# Fitting a minibinder to a cyanobacterial SCP domain

A tryptophan sits next to a glycine on one helix of the target, an SCP domain-containing protein from Cyanobacteriota, placing the largest amino acid beside the smallest. A 68-residue minibinder is modeled against this helix and a nearby strand. All structures and binding effects here are computed, and none has been tested experimentally.

Target: MPHHKLKIIGCLMLILAITGCKEIREQFPELPTFERPEPLPPKPAQSPTAAQIEAAVRQQINQVRQQDGLKALKQNDQLAEVARRYSQQMAEKDFFSHTGADGSNVAQRVEAAQITFQIVGENLYTGTNIPDPVDSAVEGWMNSPGHRENILRPIYAETGIGVWKTGNTYYITQLFLRQ

Starting binder: MILELALEILKKGDKGVNKEEVQKVLRILARRIRKGEASPEEIEVYKKVRELAKRNGIPFHLFGDEDE

Binder residues F60, L62 and G64 form backbone hydrogen bonds with target T128, T126 and L124, pairing the two chains like strands in a sheet. Binder F63 lies against that tryptophan and glycine, W141 and G140, while binder R50 forms a salt bridge with target D94. All mutations are in the binder, and each variant is compared with the parent, the best design so far.

## G64L + D65Q

This pair is predicted to diminish binding. L64 keeps the backbone bond to target L124 and adds contacts with F96, S97 and H98. Q65 turns a glancing approach into hydrogen bonds with target H98, G146 and H147. These gains do not explain the decline, and the parent stays.

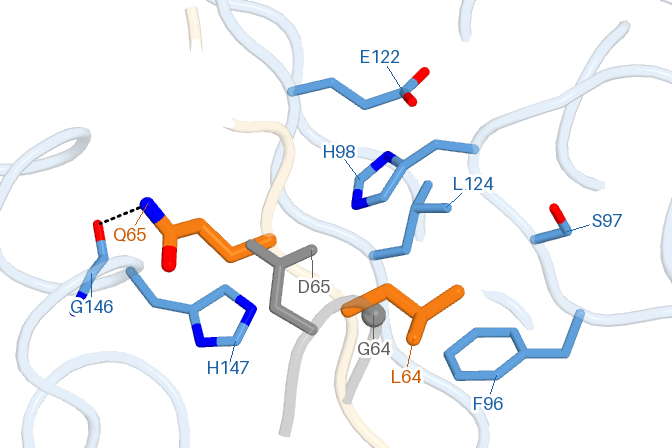
G64L + D65Q near target H98, L124 and H147, with old side chains gray, new ones orange and target residues blue. In every panel, a dashed line is a polar contact in that particular model; the text goes by what most predictions agree on, which may be fewer bonds.

## K54L + F60L + L62I + F63E

Predicted binding diminishes sharply, and the variant cannot be placed reliably on the target. Three mutations alter the pairing strand. F63E may be especially costly because it puts a charge where a ring met target Y125 and W141. The parent is retained.

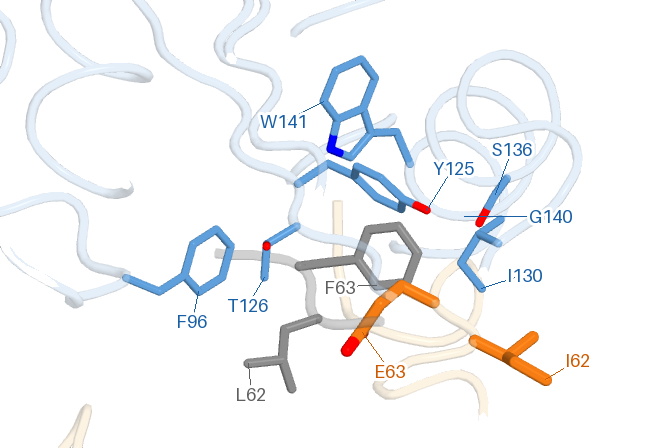
F63E and L62I, overlaid on the parent's pose, near target F96, Y125 and W141.

## K54P + P59D + G64Y + D65S

These mutations are predicted to diminish binding greatly, leaving no dependable pose. K54 and P59 both touched target N129, and proline at 54 could disrupt the binder's third helix, although its effect is not isolated. The variant is dropped.

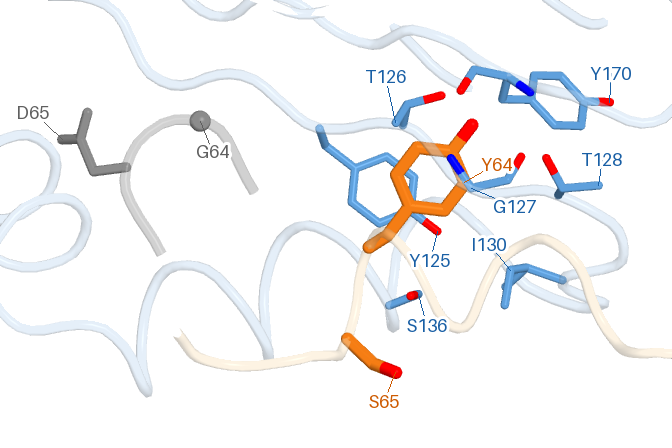
G64Y and D65S, overlaid on the parent's pose, with target Y125, T126 and T128.

## A53I + F63L

Together these are predicted to boost binding. I53 keeps alanine's backbone bond to target N129 and adds a contact with T128, while binder K54 and P59 lose their contacts there. L63 stays against target G140 but trades Y125, A137 and W141 for H147.

The binder's tail also engages: D65 and E68 meet target H98, and E66 hydrogen-bonds to S144. The smaller leucine may help the tail settle, though either mutation could drive the gain. This variant becomes the parent.

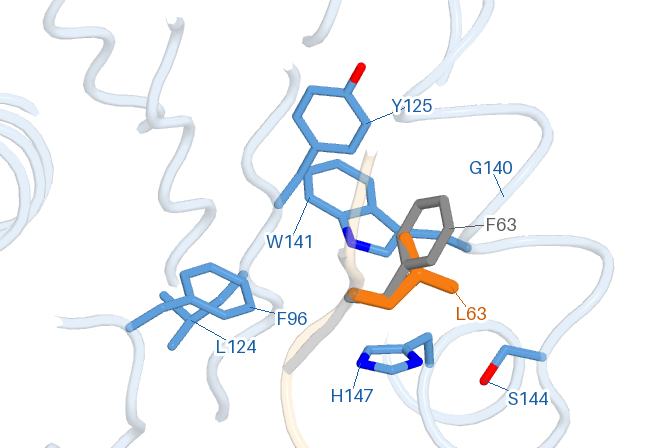
F63L near target G140, W141 and H147.

## L62D + L63W

Binding is predicted to remain about the same. D62 keeps its backbone bond to target T126 but no longer nestles against it. W63 reaches target Y125 and W141 and hydrogen-bonds to the S136 backbone, while binder G64 loses its bonds to L124 and H147. Gains and losses may cancel, and the parent stays.

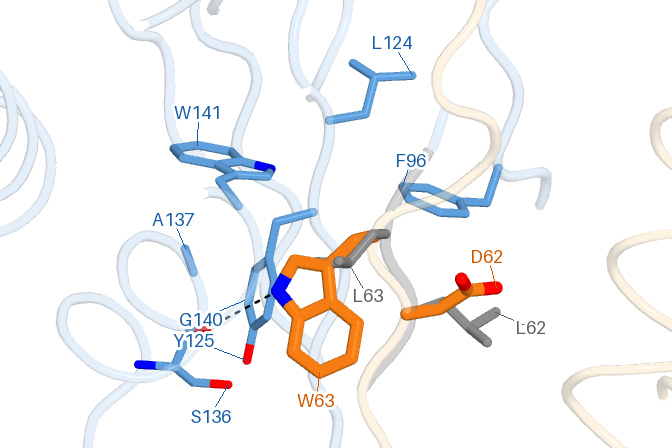
L63W and L62D near target F96, Y125 and W141.

## K47H + H61L + L63Y + E66H

The model predicts diminished binding, in a different pose. L61 extends from target Y125 to G140 and W141, while Y63 leaves G140 for H98 and G146. H47 loses a marginal contact with target D94, and H66 gives up glutamate's hydrogen bonds to S144 and G146, a plausible cost. The parent is kept.

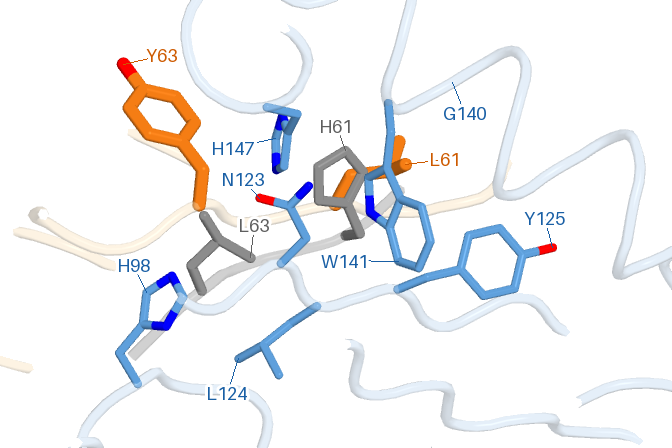
L63Y and H61L near target H98, Y125 and W141, with the old binder overlaid on the new pose.

## R34H + L62A + L63I + E66S

This combination is predicted to diminish binding substantially, and the pose shifts. H34 finds target S97 and H98, and I63 adds W141. However, the small A62 loses packing against target T126, S66 does not bond to S144, and binder G64 unpairs from L124. The strand and tail appear to loosen together, and nothing is carried forward.

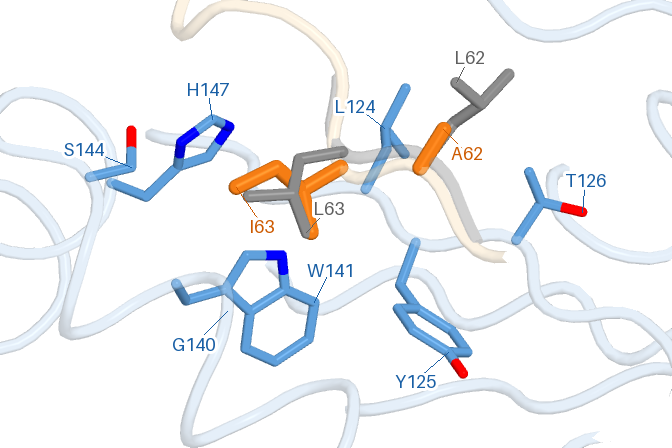
L63I and L62A near target T126, G140 and W141.

## R50E + L62V

The pair is predicted to diminish binding. V62 preserves leucine's contacts with target F96 and T126, but E50 replaces the salt bridge to D94 with two neighboring negative charges. Repulsion is the likelier cause, and the parent stands.

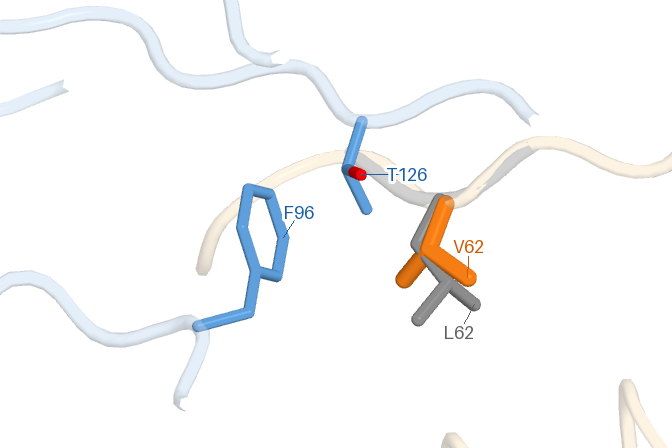
L62V beside target F96 and T126.

## F60Y + H61P + L62D + L63V

Predicted binding diminishes steeply, with no credible pose. All four mutations fall in the strand that meets target Y125, T126 and T128. Proline lacks an amide hydrogen and restricts the backbone, so P61 may distort this pairing. The parent is unchanged.

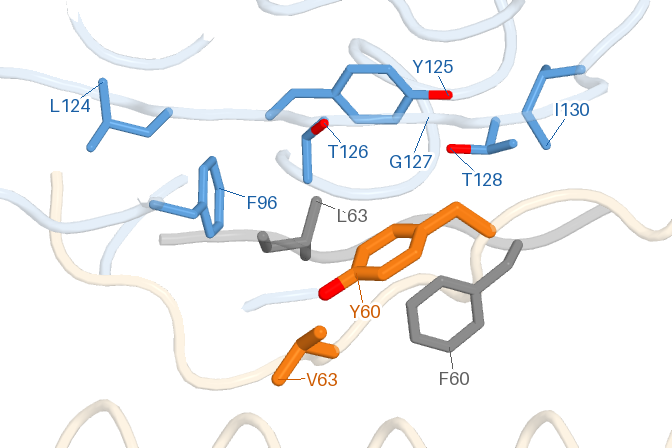
F60Y and L63V, overlaid on the parent's pose, near target Y125, T126 and T128.

## D65Q + E68A

These two mutations are predicted to diminish binding severely. Both positions previously touched target H98. In a different pose, Q65 meets target I119 and R153, and A68 pairs its backbone with Q118. The tail thus seems to influence how the binder docks. The variant is set aside.

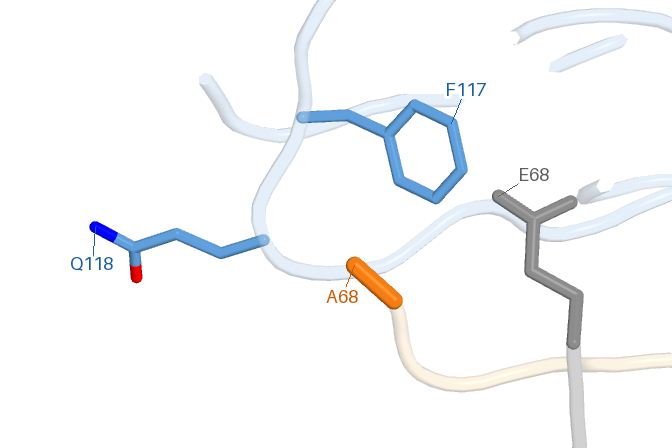
E68A near target F117 and Q118, with the old binder overlaid on the new pose.

## L62A + E68K

Here too, predicted binding diminishes greatly, and no pose is trustworthy. Alanine removes most of the side chain that lay against target F96 and T126, while lysine reverses the charge beside H98. Either could contribute, and neither is kept.

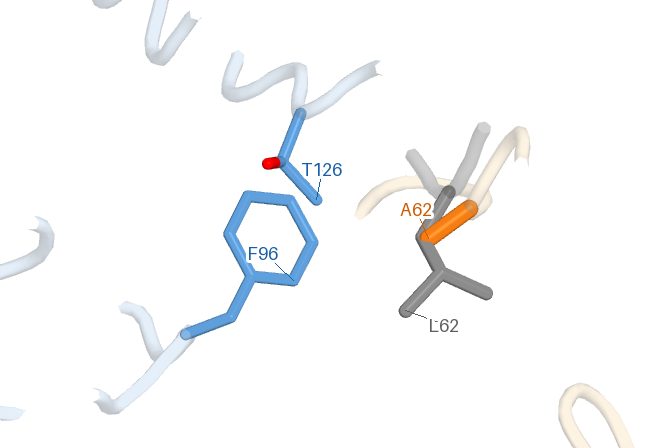
L62A, overlaid on the parent's pose, beside target F96 and T126.

## I53L + G57S + L62Q + E68L

This set is predicted to boost binding. L53 still touches target T128 but loses its backbone bond to N129, and binder K54 regains contact with both. S57, like glycine, only grazes N129. Q62 preserves leucine's contacts with target F96 and T126, suggesting that a polar side chain can serve here. L68 offers target H98 a nonpolar neighbor in place of an acid. No mutation can be credited alone, and all four enter the new parent.

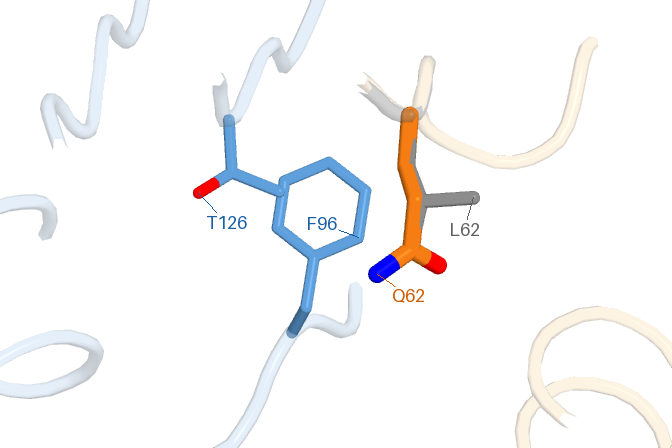
L62Q beside target F96 and T126.

## H61E + E66K

A large drop in binding is predicted. E61 keeps target Y125 and adds I130, but K66 abandons S144, G146 and H147 and only brushes H98 and E122. Unlike glutamate, lysine cannot accept a side-chain hydrogen bond from serine, which may help release the tail. The parent stays.

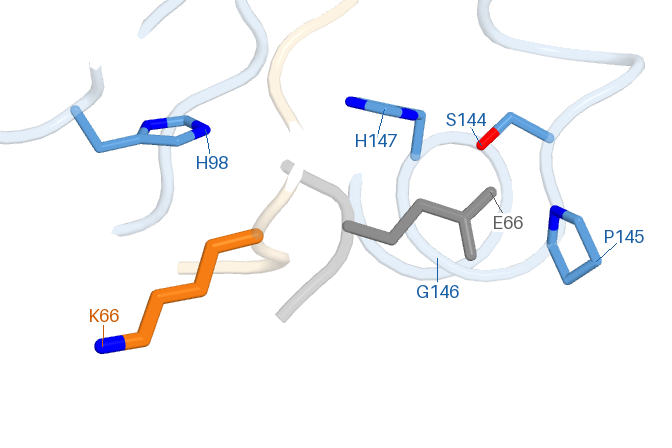
E66K near target H98, S144 and H147.

## H61D + Q62Y + L63W + L68E

These mutations are predicted to diminish binding strongly. D61 bonds to target S136 and W63 spreads across Y125 and W141, but Y62 loses packing against T126 and E68 scarcely reaches H98. As in the earlier tryptophan variant, binder G64 loses its bonds to target L124 and H147, suggesting that bulk at 63 displaces its neighbor. The parent is retained.

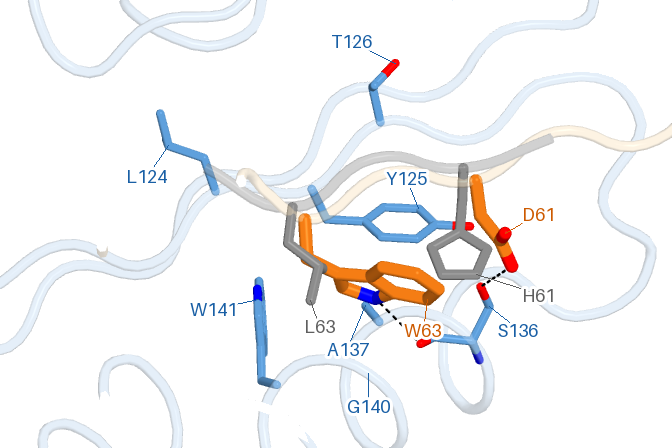
L63W and H61D near target Y125, S136 and W141.

## R34M + Q62D + L63F + E66D

Modeled binding diminishes greatly. F63 regains target Y125 and W141 but leaves H147. M34 has less contact with target F96 than arginine did, and D62 loses packing against T126. D66 keeps its charge but misses S144, perhaps because it is one carbon shorter. The variant is dropped.

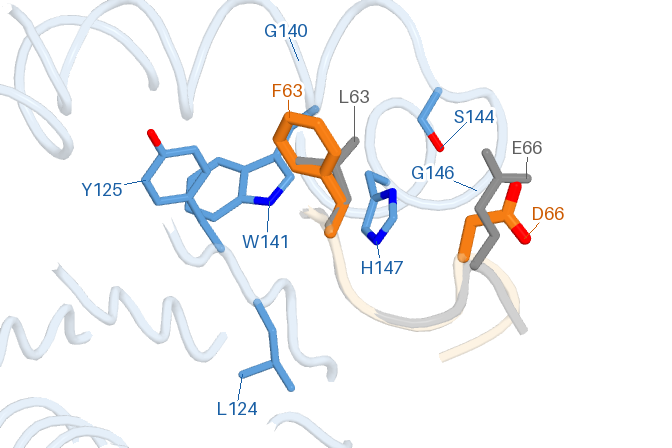
L63F and E66D near target W141, S144 and H147.

## R50K + L63M

These conservative mutations are predicted to diminish binding. M63 keeps target G140 and H147 and adds W141. K50 remains positive but no longer forms the salt bridge with target D94, which may require arginine's reach and broad guanidinium group. The parent stays.

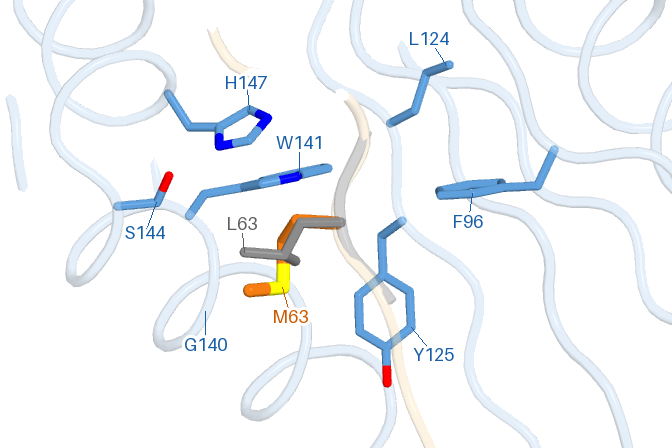
L63M near target G140, W141 and H147.

## What the predictions favor

The best design carries A53L + G57S + L62Q + F63L + E68L. It is predicted to bind far better than the starting binder, with a confidently modeled interface.

Final binder: MILELALEILKKGDKGVNKEEVQKVLRILARRIRKGEASPEEIEVYKKVRELLKRNSIPFHQLGDEDL

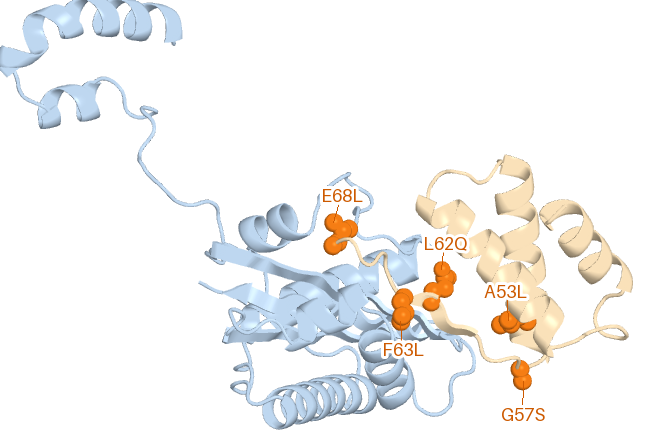
The final complex, with the target pale blue, the binder pale orange and side chains that differ from the start as orange spheres.

Because the mutations came in groups, preferences at single positions are inferences. The predictions favor a binder strand whose positions 60, 62 and 64 pair with target T128, T126 and L124. Along it, H61 meets target Y125, and leucine or glutamine at 62 covers F96 and T126. Leucine at 63 fits against target G140 and H147, and replacements that reach W141 bring no overall predicted gain.

On one side of this strand, the models favor binder R50 opposite target D94 and leucine or isoleucine at 53 against T128. On the other, they favor binder E66 bonded to target S144, with D65 and L68 beside H98. They argue against proline in the strand or third helix, a negative charge facing D94, alanine at 62, and extra contacts gained at the expense of backbone pairing.